# Mutating an antibody Fv against a bacterial cyclase

Target cyclase: MTTLHIEHAISDFDRWLTAFQRFADARAQAGVRDHRVQRPVDDPNYVVIDLDFDTVDDAERFLGFLQTRVWSSPQNAPALVGTPQTKILQSAPTR

Starting Fv, numbered sequentially along each chain: VH: QITLKESGPTLVKPTQTLTLTCTFSGFDPSITHYIYSWIRQPPGKALEWLASILASGAKVYNPSLKSRLTVTKDTSKNQVVLTMTNMDPVDTATYYCAREEPPESVYWGQGTLVTVSS VL: DIQMTQSPSSLSTSVGDRVTITCRASQDVINLLAWYQQKPGKAPKLLIYDATSLQSGVASRFSGSGSGTDFTFTISSLQPEDVATYFCQQYAGLHLTFGQGTKLEIK

In silico complex, binder last:
Amino acid sequence: MTTLHIEHAISDFDRWLTAFQRFADARAQAGVRDHRVQRPVDDPNYVVIDLDFDTVDDAERFLGFLQTRVWSSPQNAPALVGTPQTKILQSAPTR
Amino acid sequence: QITLKESGPTLVKPTQTLTLTCTFSGFDPSITHYIYSWIRQPPGKALEWLASILASGAKVYNPSLKSRLTVTKDTSKNQVVLTMTNMDPVDTATYYCAREEPPESVYWGQGTLVTVSS
Amino acid sequence: DIQMTQSPSSLSTSVGDRVTITCRASQDVINLLAWYQQKPGKAPKLLIYDATSLQSGVASRFSGSGSGTDFTFTISSLQPEDVATYFCQQYAGLHLTFGQGTKLEIK
Repeated sequence: MTTLHIEHAISDFDRWLTAFQRFADARAQAGVRDHRVQRPVDDPNYVVIDLDFDTVDDAERFLGFLQTRVWSSPQNAPALVGTPQTKILQSAPTR
Repeated sequence: QITLKESGPTLVKPTQTLTLTCTFSGFDPSITHYIYSWIRQPPGKALEWLASILASGAKVYNPSLKSRLTVTKDTSKNQVVLTMTNMDPVDTATYYCAREEPPESVYWGQGTLVTVSS
Repeated sequence: DIQMTQSPSSLSTSVGDRVTITCRASQDVINLLAWYQQKPGKAPKLLIYDATSLQSGVASRFSGSGSGTDFTFTISSLQPEDVATYFCQQYAGLHLTFGQGTKLEIK
């Protein structure tokens, strides 16, 4: 299991969520198997997103799409504040 | 002035592998935020996207053709190369390479007609 | 994949007339839609990007409108040099797709 971790500040959660929902088909096309959206308990203007993929290559392709076509466009990322921080993660054994 | 030029064979026999090279000039090759794409157009028909190399280096393929396509980039040679296996007469088309700097910039090569026949 | 349905497939009209071409996406593409002009034997030329933005060096008689799934391309007053095929293209996902084109001719 590969996870693309994304976090960044937002100007408004409902606006961010509306934009996030508009890319549901793009996520499916890219092979996102599941997503989790979380917000810091004490910071309502910040989002933490985890997207799960089968492979690192799939995660890298979708990250490239986000960087080149989504985050660069105010129309596609209307609530984005600052620059997203990202990591591509794989499971680490804890036992 | 940015130019892209496709080169390769213009006649290919059925079942052979097509290799096309796109050569760029007129811009700083160390700039890495561009997208490079291959698109084809059968005579009198719509454009069909084949493959792209994203700015990250990630490669995306048309899913209906994915098993037949490979795209690579060599920035030291200012080239992007498309390989397409098992050519068939229905693959006869003009093949274009393109470089994008989204959203507002795109540069197309002049295209090369590839005819697939025995 | 996102399918682009373009209409009409061909259009014949007079110099000075207003031309309207439509493009419909099978899914929401927001404003990530381009319009291209292609003349015989030539590569496509970008006219409109992000649905409504005029590319540098393109005549002001060309315009685009719409968002989401329904888009319109307009030539306000047809000129002889505008005889071409026009395509829409979406870039809202990983896979790029094109409309099948509208062949524009002068009567």

All structures and binding effects here are predictions, not measurements, and may be mistaken.

## VL A92V

Problem: VL Ala92 in CDR-L3 grazes target Phe23, Ala26 and Phe65. In which direction does A92V push binding?

Solution: Downward, by prediction. Valine makes the same faint contacts, which leaves the drop unexplained.

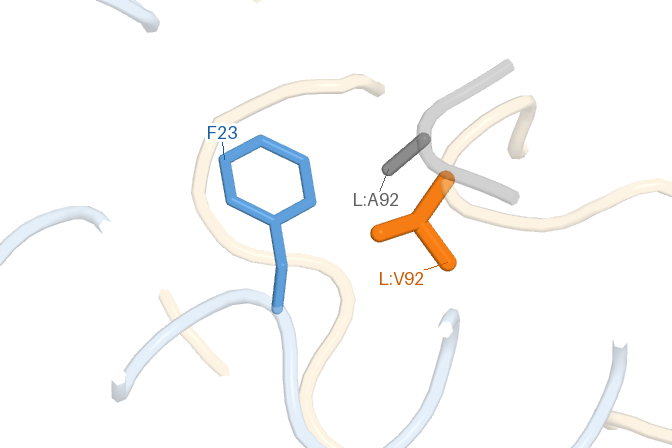
VL A92V near target Phe23, with the old side chain gray, the new one orange and the target blue. In every panel, a dashed line is a polar contact in that particular model; the text counts only contacts that most of the models share.

## VL D28T + G93L

Problem: VL Asp28 in CDR-L1 forms a salt bridge with target Arg22, while VL Gly93 brushes target Gln29 and Phe65. Does this pair make a better binder?

Solution: No, a worse one is predicted. The leucine rests against target Asp25, Ala26 and Gln29, but neutral threonine gives up the salt bridge, which may cost more.

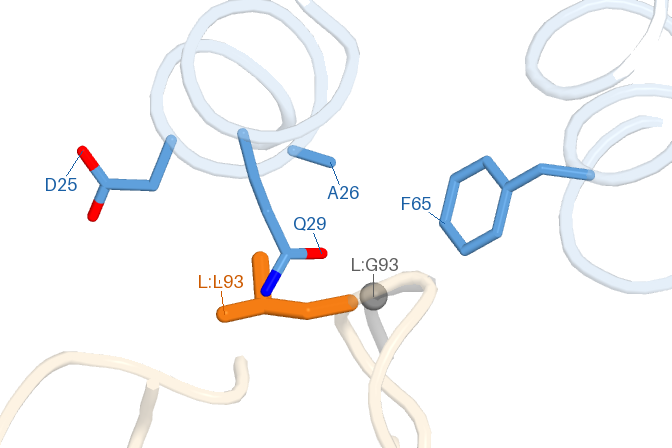
VL G93L near target Asp25, Ala26, Gln29 and Phe65.

## VL Y91L

Problem: VL Tyr91 in CDR-L3 lies against target Arg69. Should Y91L go into the affinity-maturation round?

Solution: Optional; predicted binding seems unaffected, and tyrosine stays. Leucine keeps the contact, suggesting that the ring is dispensable.

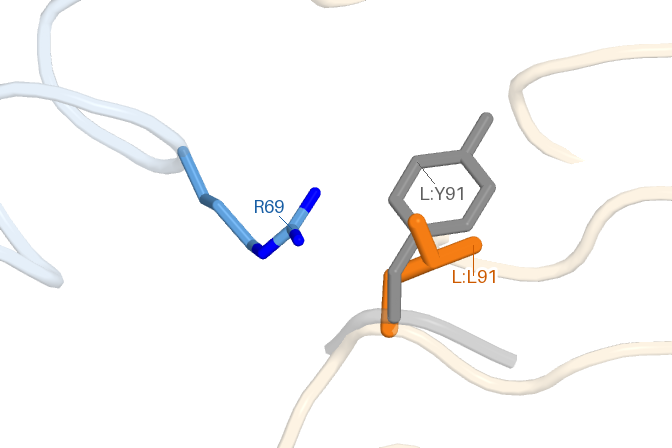
VL Y91L near target Arg69.

## VH E100Q + VL L94Y

Problem: VH Glu100 in CDR-H3 forms a salt bridge with target Arg69. VL Leu94 sits among target Ala30, Arg61 and Phe65, its backbone hydrogen-bonded to target Gln29. Which way do these mutations push binding?

Solution: Steeply downward in the prediction, with no reliable bound structure. Losing the charge, crowding in a tyrosine, or both could be responsible.

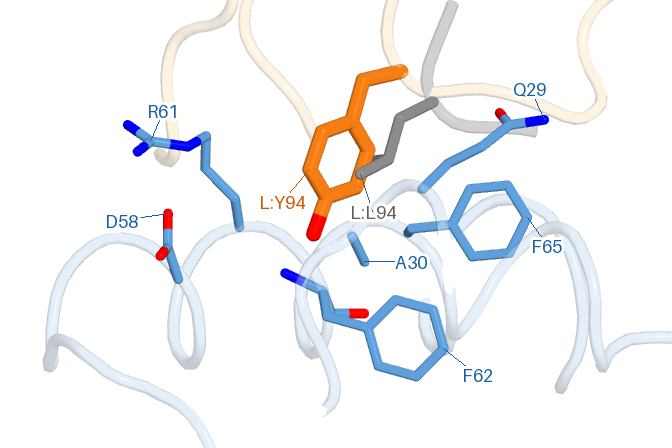
VL L94Y near target Gln29, Ala30, Arg61 and Phe65.

## VH S56T + P102L + VL A92F + L96I

Problem: All four positions make glancing contacts: VH Ser56 with target Glu60 and Gly64, VH Pro102 and VL Leu96 around target Arg69, and VL Ala92 around target Phe23. Is this mutant a better binder?

Solution: No, it is predicted to be worse. The threonine hydrogen-bonds to the backbone of target Glu60, and the phenylalanine covers target Phe23, Asp25 and Ala26. These added contacts do not explain the decline.

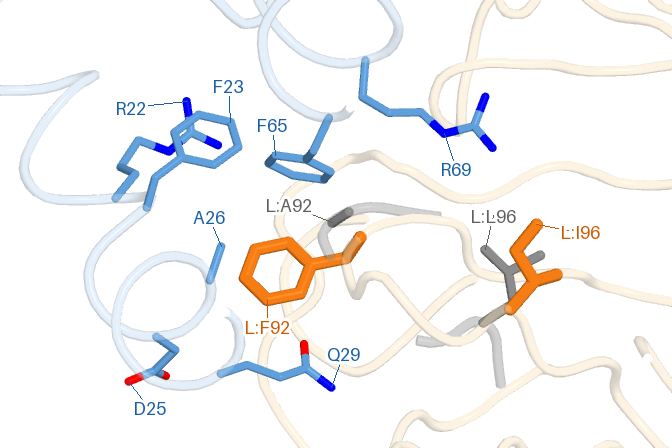
VL A92F + L96I near target Phe23, Asp25, Ala26 and Arg69.

## VH E100P + VL L94T

Problem: VH Glu100 pairs with target Arg69, and VL Leu94 nestles by target Arg61 and Phe65. Should proline and threonine go into the maturation round?

Solution: No; they seem to undermine predicted binding severely, and the Fv cannot be placed with confidence. Both mutants at these two positions remove an acid and a leucine, so either loss could matter.

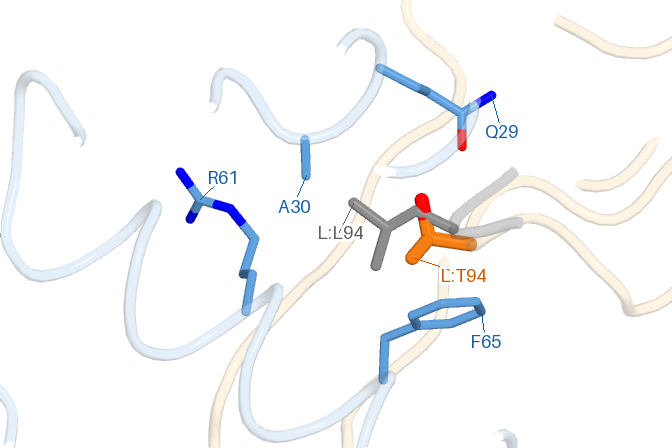
VL L94T, overlaid on the lead's pose, near target Gln29, Ala30, Arg61 and Phe65.

## VH A58Y + VL I30E

Problem: VH Ala58 in CDR-H2 contacts target Arg61, and VL Ile30 in CDR-L1 leans on target Arg22 and Phe23. Where does this pair push binding?

Solution: Downward in the model, and the pose shifts. The tyrosine hydrogen-bonds to target Glu60 and reaches Leu63 and Ile88, but the new glutamate finds no lasting partner. Lost hydrophobic packing is a plausible cause.

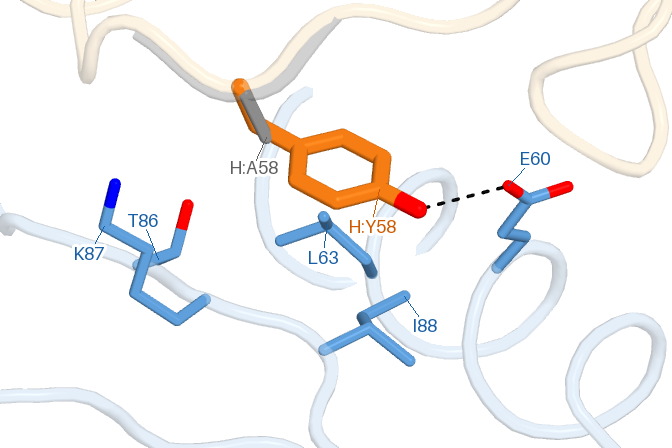
VH A58Y near target Glu60, Leu63 and Ile88, with the old binder overlaid on the new pose.

## VH Y34F + VL G93S

Problem: VH Tyr34 in CDR-H1 has no consistent target contact, and VL Gly93 skims target Gln29 and Phe65. Do these mutations make a better binder?

Solution: Yes, by prediction, and this mutant becomes the current lead. Both new side chains touch the target only lightly, but neighboring VH His33 now packs against target Thr68. A small loop adjustment may help, though neither mutation can be credited alone.

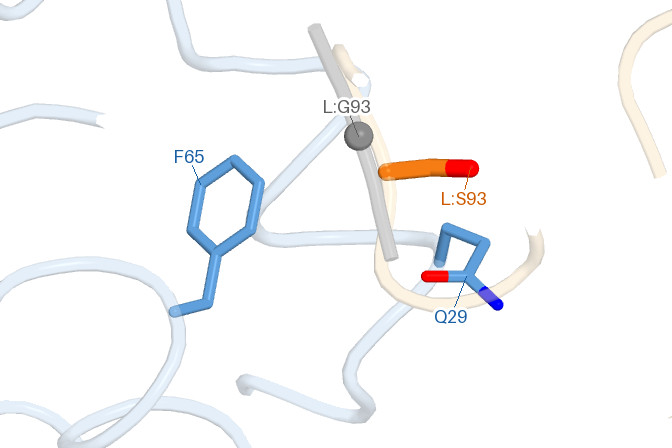
VL G93S near target Gln29 and Phe65.

## VL A92V beside VL Ser93

Problem: In the current lead, VL Ala92 grazes target Ala26 and Phe65. Should A92V go into the round in this setting?

Solution: No; it seems to weaken predicted binding. Valine reaches target Phe23, but VL Leu94 and His95 lose their hydrogen bonds to target Gln29. In this background, the branched side chain may disturb CDR-L3.

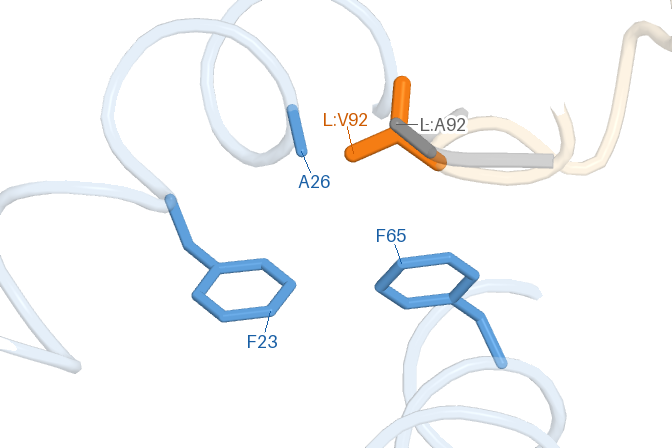
VL A92V near target Phe23, Ala26 and Phe65.

## VH H33Q + A58N + P103S + VL Y91E

Problem: VH His33 contacts target Thr68 and Ser72, VH Ala58 meets target Glu60 and Arg61, VH Pro103 brushes target Ser72, and VL Tyr91 lies against target Arg69. In which direction does this set push binding?

Solution: Far downward, by prediction, leaving no trustworthy pose. Trading packing surfaces for polar groups may be costly, but no single mutation can be blamed.

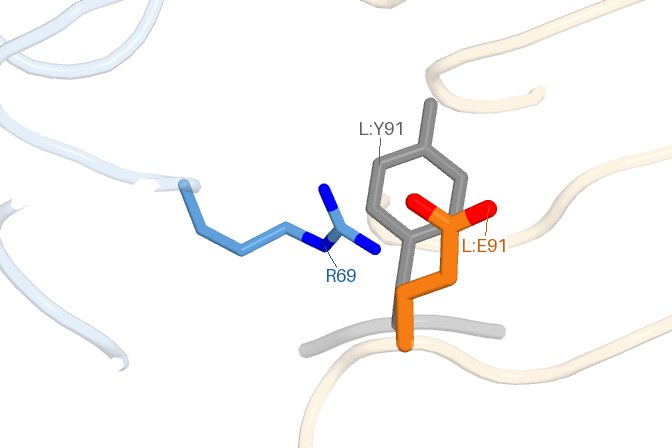
VL Y91E near target Arg69.

## VH Y36D

Problem: VH Tyr36 in CDR-H1 makes no sustained contact with the target. Does Y36D make a better binder?

Solution: Yes, a far better one is predicted, and it becomes the current lead. Aspartate has no stable target contact either, yet VH His33 gains a hydrogen bond to target Gln67, VH Leu54 meets target Arg61, and VH Glu100 meets target Thr68, while some other packing is lost. The effect looks indirect: a smaller residue may let the loops settle, or its charge may suit the target's arginines.

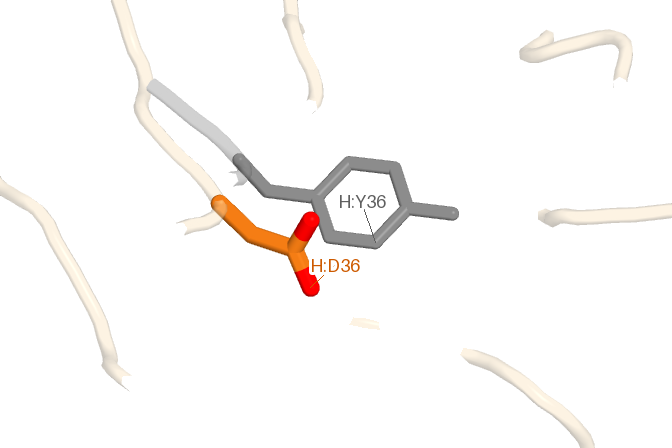
VH Y36D, with no target residue close enough to show.

## VH P102S

Problem: VH Pro102 in CDR-H3 now rests on target Thr68. Should P102S go into the round?

Solution: Optional; computed binding seems unchanged, and the current lead stays. Serine only skims target Thr68 and Ser72, but VH Pro103 settles against target Arg69, perhaps compensating.

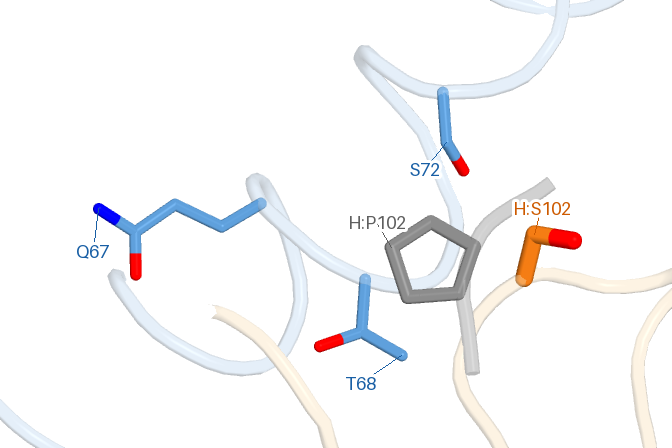
VH P102S near target Gln67, Thr68 and Ser72.

## VH F34Y + V60A + P102S + VL A92V

Problem: VH Phe34 grazes target Thr68, where VH Pro102 also rests. VH Val60 contacts target Arg61, and VL Ala92 brushes target Ala26 and Phe65. Which way does this combination push binding?

Solution: Upward, by prediction, and all four mutations enter the current lead. Each new residue touches the target lightly, while VH Ala58 and Pro103 gain packing on target Glu60 and Arg69, respectively. The contacts do not clearly explain the gain, especially as VL A92V was unfavorable alone.

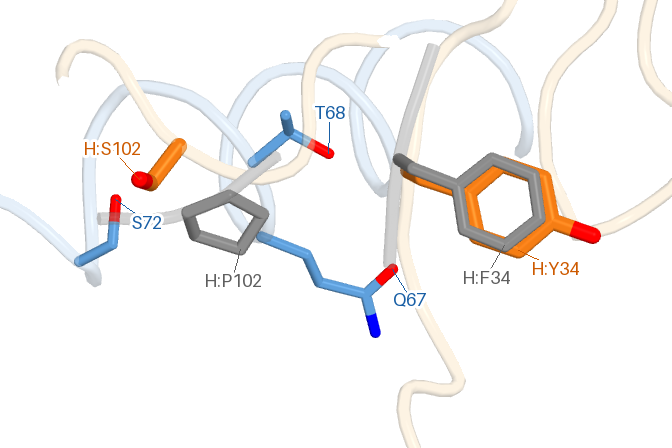
VH P102S + F34Y near target Gln67, Thr68 and Ser72.

## VH S56G + VL L94F

Problem: VH Ser56 in CDR-H2 just reaches target Glu60, and VL Leu94 leans on target Arg61. Does this pair make a better binder?

Solution: No, predicted binding is about the same, so neither is kept. The phenylalanine adds contact with target Phe65, possibly offset by CDR-H2 losing its packing on target Glu60 and Gly64.

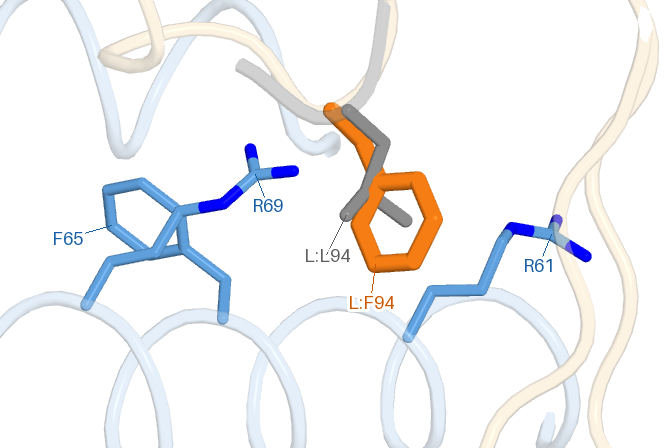
VL L94F near target Arg61, Phe65 and Arg69.

## VH I35S + L54D + VL D28R + I30Y

Problem: VH Ile35 contacts target Thr68, VH Leu54 covers target Arg61 and Gly64, and VL Ile30 meets target Arg22 and Phe23. VL Asp28 now sits near the like-charged target Asp25. Should this set go into the round?

Solution: No; it seems to undermine predicted binding badly, and no dependable complex emerges. Replacing three aliphatic side chains together probably strips away too much packing.

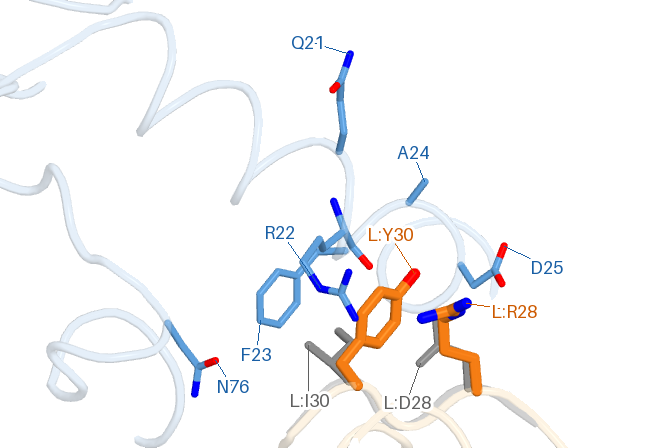
VL I30Y + D28R, overlaid on the lead's pose, near target Arg22, Phe23 and Asp25.

## VL N31W

Problem: VL Asn31 in CDR-L1 hydrogen-bonds to Gln75 and Asn76 in a target loop. In which direction does N31W push binding?

Solution: Nowhere; predicted binding stays put, as does the current lead. Tryptophan still bonds to target Asn76 and lies against Arg22 and Gln75, apparently an even trade of hydrogen bonding for packing.

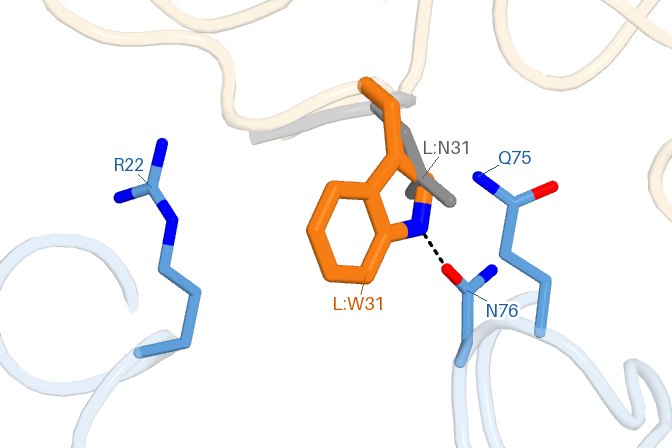
VL N31W near target Arg22, Gln75 and Asn76.

## VH L54N + VL N31Q

Problem: VH Leu54 covers target Arg61 and Gly64, while VL Asn31 bonds to target Gln75 and Asn76. Do these mutations make a better binder?

Solution: No, it is predicted to be no different, and the current lead stands. The glutamine keeps both partners, and the new asparagine hydrogen-bonds to the backbone of target Glu60. VL Asp28 also regains its salt bridge with target Arg22, which may help repay the lost leucine packing.

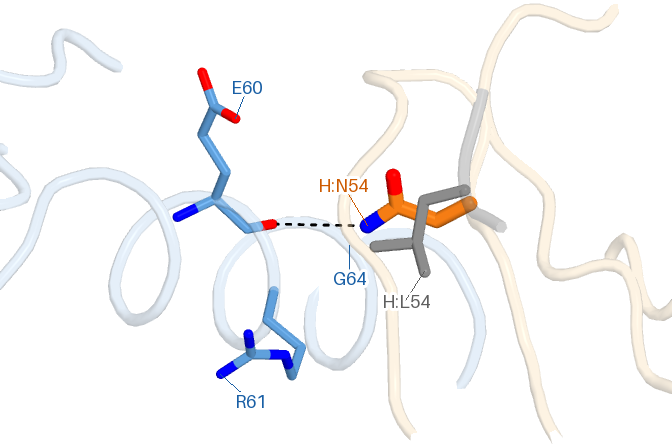
VH L54N near target Glu60, Arg61 and Gly64.

## What this target wants from a binder

The best design carries VH Y36D + V60A + P102S and VL A92V + G93S, and is predicted to bind far better than the start.

Its sequence: VH: QITLKESGPTLVKPTQTLTLTCTFSGFDPSITHYIDSWIRQPPGKALEWLASILASGAKAYNPSLKSRLTVTKDTSKNQVVLTMTNMDPVDTATYYCAREESPESVYWGQGTLVTVSS VL: DIQMTQSPSSLSTSVGDRVTITCRASQDVINLLAWYQQKPGKAPKLLIYDATSLQSGVASRFSGSGSGTDFTFTISSLQPEDVATYFCQQYVSLHLTFGQGTKLEIK

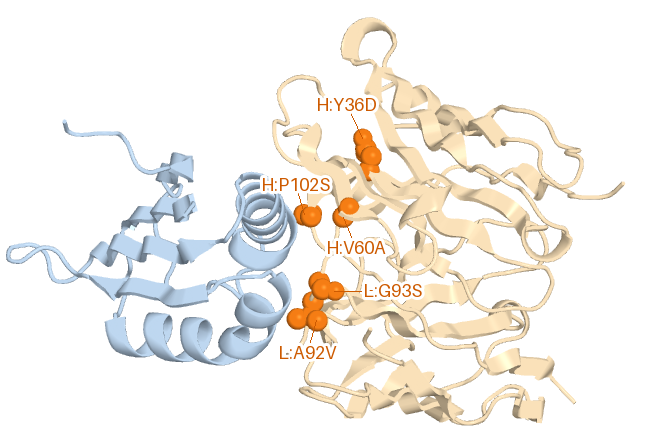
The final complex, with the target pale blue, the binder pale orange and side chains that differ from the start as orange spheres.

The predictions favor an acid at VH 100 to pair with target Arg69, with tyrosine or leucine at VL 91 alongside. They favor hydrophobic side chains against the target's helices: VH Ile35 on target Thr68, VL Ile30 on target Arg22 and Phe23, and leucine or phenylalanine at VL 94 on target Arg61. VL 31 accepts several side chains that hydrogen-bond to target Asn76, and VH 54 appears able to either pack or hydrogen-bond.

The largest predicted gain comes from aspartate at VH 36, so positions behind the contact surface deserve attention too. The predictions argue against replacing VH Glu100 and VL Leu94 together, making several packing residues polar at once, and assuming that more bulk means more affinity. Valine at VL 92 is best judged in combination, since it lowers predicted binding when introduced alone.